# Nanobody changes at the surface of limonene-1,2-epoxide hydrolase

The target is bacterial limonene-1,2-epoxide hydrolase.

Target sequence: MSVQEQIVYEVLEMWTRGQEETIQTWRDHCLPDFIWWNSGRGAVIGLEASIKKIEGMHEHLHFSYLKVPVKNFVSVGNVVIVERIDELYLEDGSLLQAVPVVGVVEFEGEKIKEWRDYCDDWVLKRQLQQKQ

Starting nanobody, numbered sequentially along the chain: EVQLQESGGGLVQAGGSLRLSCAASGRLFKGITMGWFRQAPGKEREFVAEIDWRGGSTYYADSVKGRFTISRDNAKNTVYLQMNSLKPEDTAVYYCAAYFRVGPEHAYWGQGTQVTVSS

Modelled complex:
Amino acid sequence: MSVQEQIVYEVLEMWTRGQEETIQTWRDHCLPDFIWWNSGRGAVIGLEASIKKIEGMHEHLHFSYLKVPVKNFVSVGNVVIVERIDELYLEDGSLLQAVPVVGVVEFEGEKIKEWRDYCDDWVLKRQLQQKQ
Amino acid sequence: EVQLQESGGGLVQAGGSLRLSCAASGRLFKGITMGWFRQAPGKEREFVAEIDWRGGSTYYADSVKGRFTISRDNAKNTVYLQMNSLKPEDTAVYYCAAYFRVGPEHAYWGQGTQVTVSS
Repeated sequence: MSVQEQIVYEVLEMWTRGQEETIQTWRDHCLPDFIWWNSGRGAVIGLEASIKKIEGMHEHLHFSYLKVPVKNFVSVGNVVIVERIDELYLEDGSLLQAVPVVGVVEFEGEKIKEWRDYCDDWVLKRQLQQKQ
Repeated sequence: EVQLQESGGGLVQAGGSLRLSCAASGRLFKGITMGWFRQAPGKEREFVAEIDWRGGSTYYADSVKGRFTISRDNAKNTVYLQMNSLKPEDTAVYYCAAYFRVGPEHAYWGQGTQVTVSS
């Protein structure tokens, strides 16, 4: 694996560890003007704005932990494309949702410039709306 | 590129002990898991033990639980497998591996070290 591919794997791995590890890994690997884009939600511009978005989402989501099995990946120039499943689990170990995701990660050198996730997240959208 | 080098294999009598070492060179990433696998002739490679990046969480195959201990020295980028109460059934080539649990099929592998346990 290239350095860029290994960085993508590290980010996904630390995502399964929890919010604090995820945030630290983003600070380690993302540019300050990092763009976090999600299909159906648009772009969050800036690393600090993206971190605040993650913190807000964890307050509204009712899952305990993630597993993120990677299915396939490919690199083209400074772009890593990763096919994965975001598996959201409850505390008792039951599966809440499995979300197939294709992530497109653009690099500038060894730093992540942009991360675009293409997915259908209908259960996640319902959870965010439950207490509105 | 990450490279793994095993050492410490050899011939030992049943009931004896060996300590395997795996030195990692190159860049290690946060969240990487280090593990040991083994393959006897004519058999599939099987999991033996693994240790989390921080060295706190360890997991063992049932066949070695209580006899083998995995440990990690992050200052030396080295993982150890202490093998006690060895049995002829433990005879195999032992491989060190480094991998992310999210994508274990993309593991880095060492070249292997032979362990032979004579009865």

All structures and outcomes are computed, and none has been confirmed by experiment.

## CDR1 and the target's helical face

Following M34L, the binder is predicted to bind about as tightly as the parent, meaning the best design so far, here the starting nanobody. Neither side chain at this CDR1 position makes steady contact with the target. Elsewhere, binder R101 gains a salt bridge with target E13, while binder Y108 loses its packing on target M1. The parent is kept.

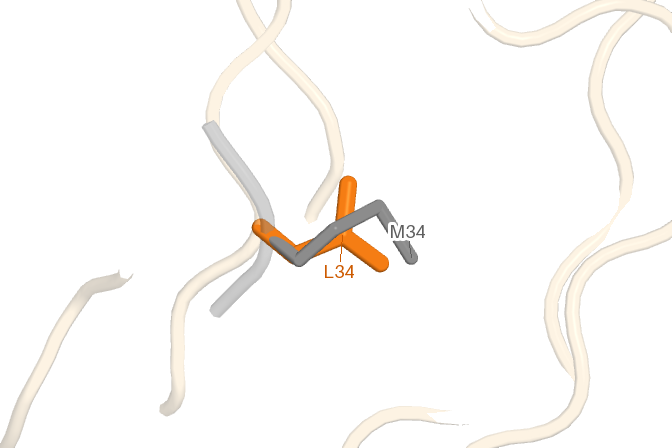
M34L, with no target residue near enough to draw; in the close-ups, old side chains are gray, new ones orange and target residues blue. Only one of the repeated predictions is pictured each time, with dashes for its possible hydrogen bonds; the text follows the consensus of the predictions, so the two can differ.

G31A+R101I+Y108S is predicted to be a far looser binder than the parent and is dropped. In the parent, the backbones of binder G31 (CDR1) and R101 (CDR3) hydrogen-bond to target R17 and E13, respectively, and binder Y108 (CDR3) packs on target M1 and hydrogen-bonds to Q6. The variant has no reliable pose, so the loss cannot be traced to any one change.

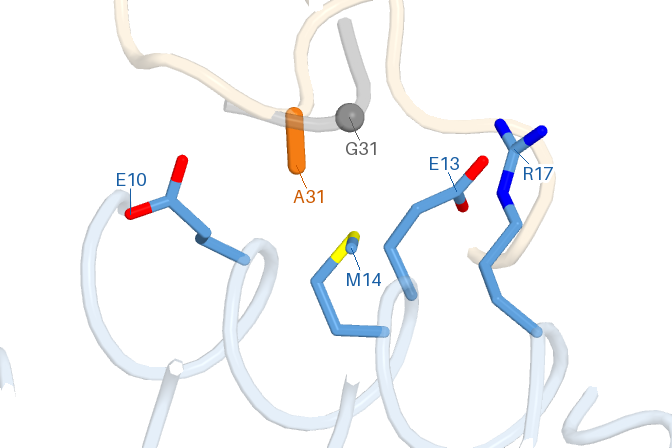
G31A with target E10, E13, M14 and R17.

The K30V variant is predicted to associate less readily than the parent, which stays. Binder K30 packs on target E10, hydrogen-bonds to it through the backbone and forms a salt bridge with target D28. The variant's placement is uncertain, but a short, uncharged valine cannot make that bridge, which may explain the loss.

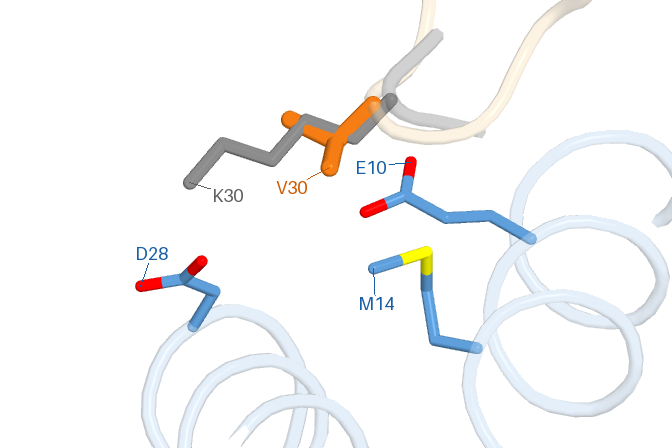
K30V with target E10, M14 and D28.

## CDR3 and CDR1 around target Y9 and E10

Following G103L, the binder is expected to bind far more tightly, and this design becomes the parent. Binder G103, in CDR3, only grazes target Y9. Leucine packs on Y9, V70 and F73, a hydrophobic patch formed by a helix, a loop and a strand, and covering this patch probably accounts for the gain.

Other contacts shift too. Binder F29 gains packing on target H29, and the G31 backbone gains a hydrogen bond to target E10. Binder K30, V102 and H106 stop packing on target E10, Y9 and M1, respectively.

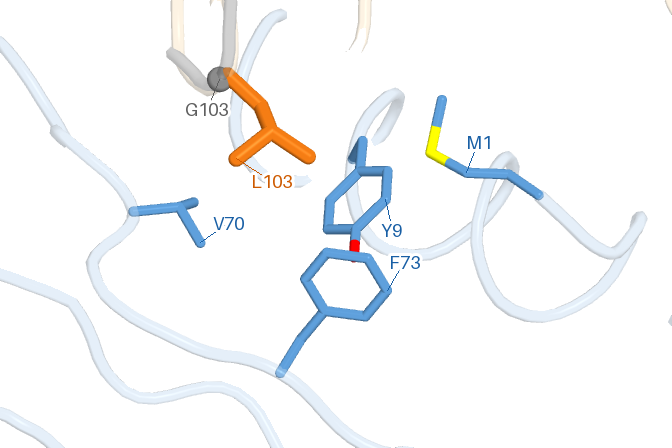
G103L with target M1, Y9, V70 and F73.

K30R+D52N+F100N is modelled as a far looser binder than the parent and is set aside. In the parent, binder K30 pairs with target D28, binder D52 (CDR2) forms a salt bridge with target R17, and binder F100 (CDR3) packs on target M1, Y9, E10 and E13. Replacing that broad ring with a small polar amide could be costly, but the variant yields no dependable complex and the changes are not separated.

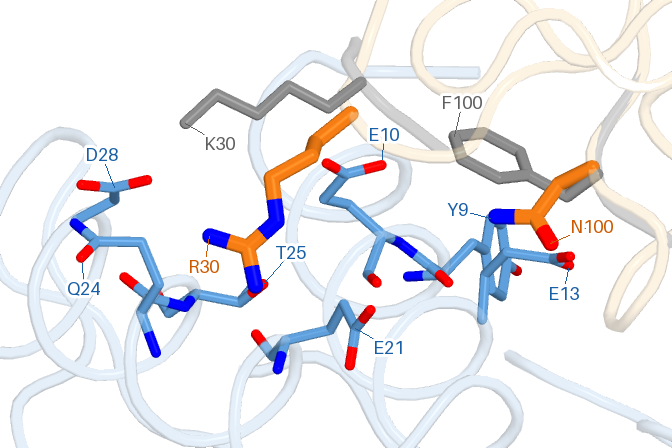
F100N and K30R, laid onto the parent's pose, with target Y9, E10, E13, E21, Q24, T25 and D28.

The K30L variant is computed to associate far less readily than the parent and is not kept. The salt bridge to target D28 and the backbone hydrogen bond to E10 both disappear, leaving leucine just brushing target E10 and R17. Together with valine, this suggests that a hydrophobic side chain is a poor fit for these acidic surroundings.

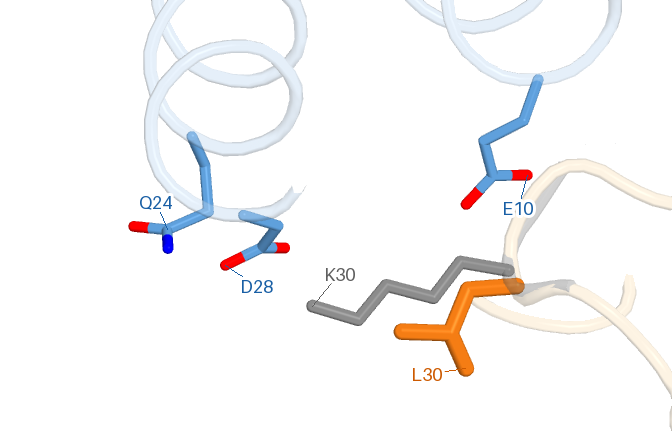
K30L with target E10, Q24 and D28.

Following H106N, predicted binding is far weaker, and the parent stands. Binder H106, in CDR3, packs on target F73. Asparagine retains some polarity but lacks a ring to lay against the phenylalanine. This explanation is tentative because the variant cannot be placed with confidence.

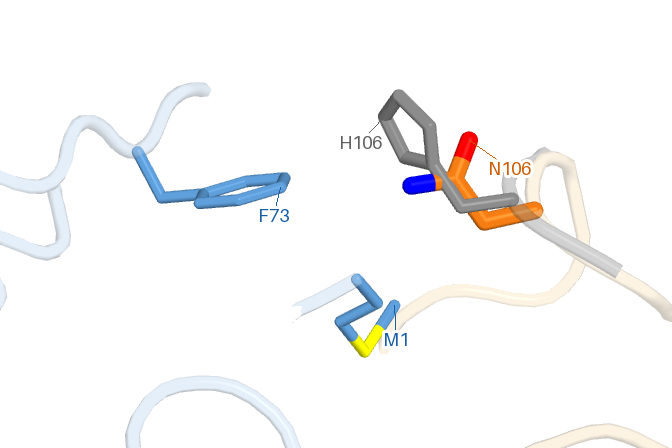
H106N with target M1 and F73.

F29Y+G31A+V102Q is expected to bind far more loosely than the parent and is discarded. In CDR1, binder Y29 keeps the packing on target Q6, I7 and E10 but loses H29. Binder A31 packs on target E10 and E13 and keeps the backbone hydrogen bond to E10, but loses the one to R17.

In CDR3, binder V102 packs on target L12, E13, V68 and V70, with backbone hydrogen bonds to E13 and the V70 backbone. Glutamine instead hydrogen-bonds to the backbones of V68 and V70 and packs only on V70. Binder F100 also loses its packing on target E10 and E13, and R101 its hydrogen bond to E13. New packing by binder K30 on target M14, and by L103 and H106 on M1, evidently does not compensate. CDR3 appears to be unseated from the helix, though no single change can be blamed.

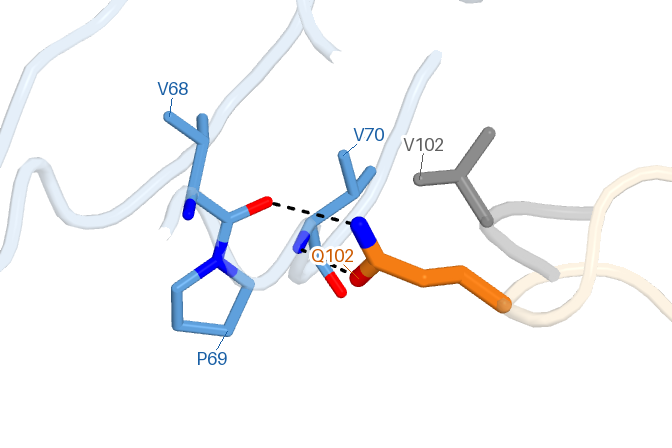
V102Q with target V68, P69 and V70, the parent binder laid onto the new pose.

The F29L+L103S+E105D variant is predicted to associate far less readily than the parent, which is retained. It removes the binder ring that rests on target Q6, I7, E10 and H29, along with the leucine covering target Y9, V70 and F73. Binder E105, in CDR3, has no steady contact to lose. Reduced hydrophobic packing is a plausible cause, although no trustworthy pose emerges.

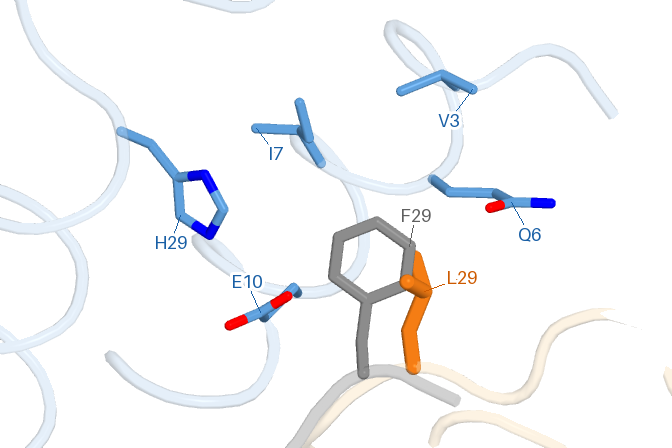
F29L with target V3, Q6, I7, E10 and H29.

## The three loops along the helix bearing E10 and R17

Following D52N+R54I+F100M, the binder is expected to bind far less tightly, so the parent is unchanged. In CDR2, the design removes the charge that pairs binder D52 with target R17 and replaces R54, which only skims target M14. In CDR3, a flexible methionine replaces the flat ring of F100. The model does not settle on a pose, leaving the individual effects unresolved.

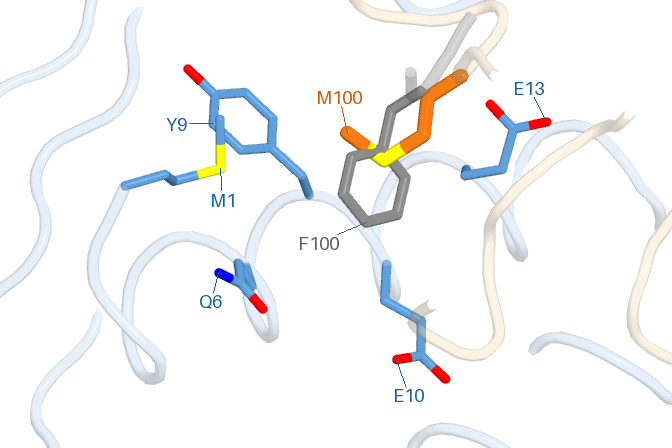
F100M with target M1, Q6, Y9, E10 and E13.

G31Q+F100Y+Y108R is computed to be far looser than the parent and is not carried forward. Binder G31 lies close enough for its backbone to bond to target E10 and R17, so glutamine may crowd the helix. The other changes add a hydroxyl to the F100 ring and put a charge where Y108 packs on target M1. Without a reliable structure, these remain only possible causes.

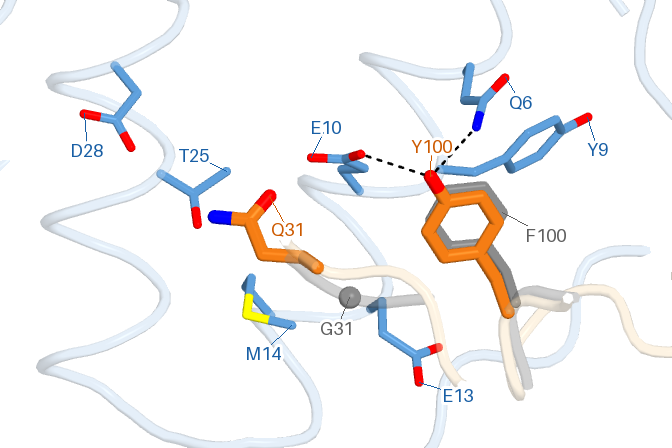
F100Y and G31Q with target Q6, Y9, E10, E13, M14, T25 and D28.

The K30R variant is predicted to associate about as readily as the parent, which remains in place. Arginine keeps the backbone hydrogen bond to target E10 and forms a salt bridge with E21 instead of D28. Position 30 thus seems to need a long, positive side chain, with either acid as its partner. The result also points toward the other changes as the source of the loss in K30R+D52N+F100N.

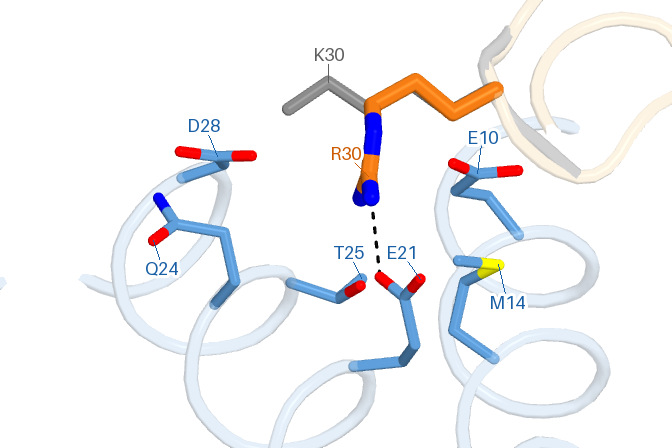
K30R with target E10, M14, E21, Q24, T25 and D28.

## CDR2 and the outer contacts

Following R27K+V102T+L103M, modelled binding is far weaker, and the parent is kept. Binder R27, in CDR1, forms a salt bridge with target E110, whereas lysine merely grazes target Q6. Binder T102 retains the backbone hydrogen bond to target E13 and the packing on V68, but loses the other packing and the backbone pairing with V70. Binder M103 covers the same patch as leucine, while F29 loses target H29. The lost contacts make positions 27 and 102 the likelier causes, but neither is tested alone.

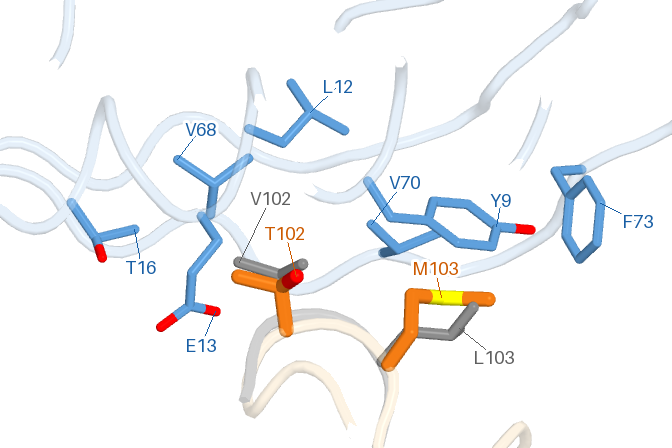
V102T and L103M with target Y9, L12, E13, T16, V68, V70 and F73.

T33I+D52Q+Y108W is predicted to bind more tightly than the parent and replaces it. Binder I33, in CDR1, lightly touches target E13 as well as the R17 that threonine grazes. Binder Q52 packs on R17 in place of the salt bridge, and the larger ring of W108 packs on target Q6 in addition to M1. Binder R101 no longer sits near the like charge of R17, which may relieve repulsion, while V102 loses its packing on E13. This comparison alone cannot apportion the gain.

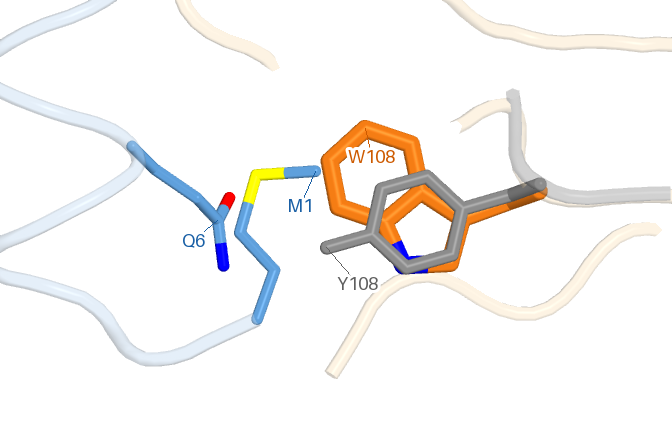
Y108W with target M1 and Q6.

The Q52D variant is predicted to associate far less readily than the new parent, so glutamine stays. Aspartate restores the salt bridge with target R17, but binder F29 loses its packing on target H29 and G31 loses its backbone hydrogen bond to E10. The reversal shows that Q52 matters to the prediction when I33 and W108 are present. Packing against R17 may leave CDR1 better seated than the charge pair does.

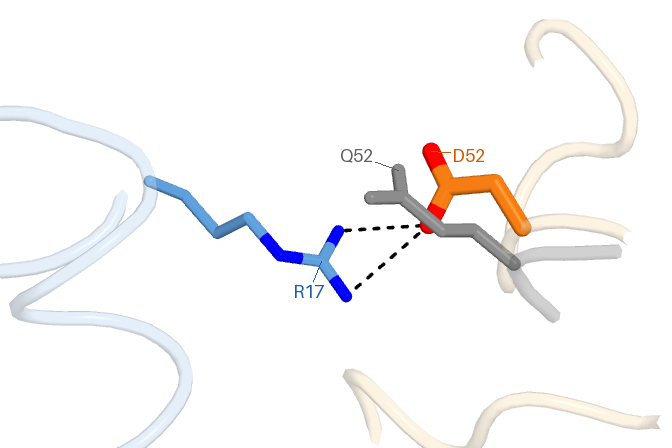
Q52D with target R17.

## The overall interface

The best design carries T33I+D52Q+G103L+Y108W. It has a confidently modelled interface and is predicted to bind far more tightly than the starting nanobody.

Final sequence: EVQLQESGGGLVQAGGSLRLSCAASGRLFKGIIMGWFRQAPGKEREFVAEIQWRGGSTYYADSVKGRFTISRDNAKNTVYLQMNSLKPEDTAVYYCAAYFRVLPEHAWWGQGTQVTVSS

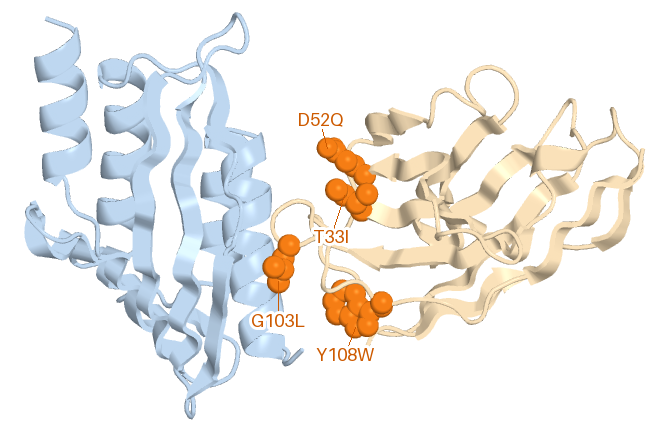
The final complex, with the target in pale blue, the binder in pale orange and side chains that differ from the start as orange spheres.

The predictions favor a binder that lies along the target helix from Q6 to R17 and covers the adjoining hydrophobic patch. The clearest single-change evidence supports leucine at binder position 103 against target Y9, V70 and F73, and histidine over asparagine at 106 beside F73. It also supports lysine or arginine at 30 near target D28 or E21, and glutamine over aspartate at 52 against R17, at least alongside I33 and W108.

Contacts and combined changes give more tentative support to phenylalanines at binder positions 29 and 100 against the helix, glycine at 31, arginine at 27 near target E110, valine at 102 against L12, V68 and V70, and tryptophan at 108 over M1 and Q6.

The predictions argue against hydrophobic side chains at 30 and, less firmly, against polar replacements at 100, 102 and 103. They also discourage adding a salt bridge at the expense of the surrounding packing and backbone hydrogen bonds.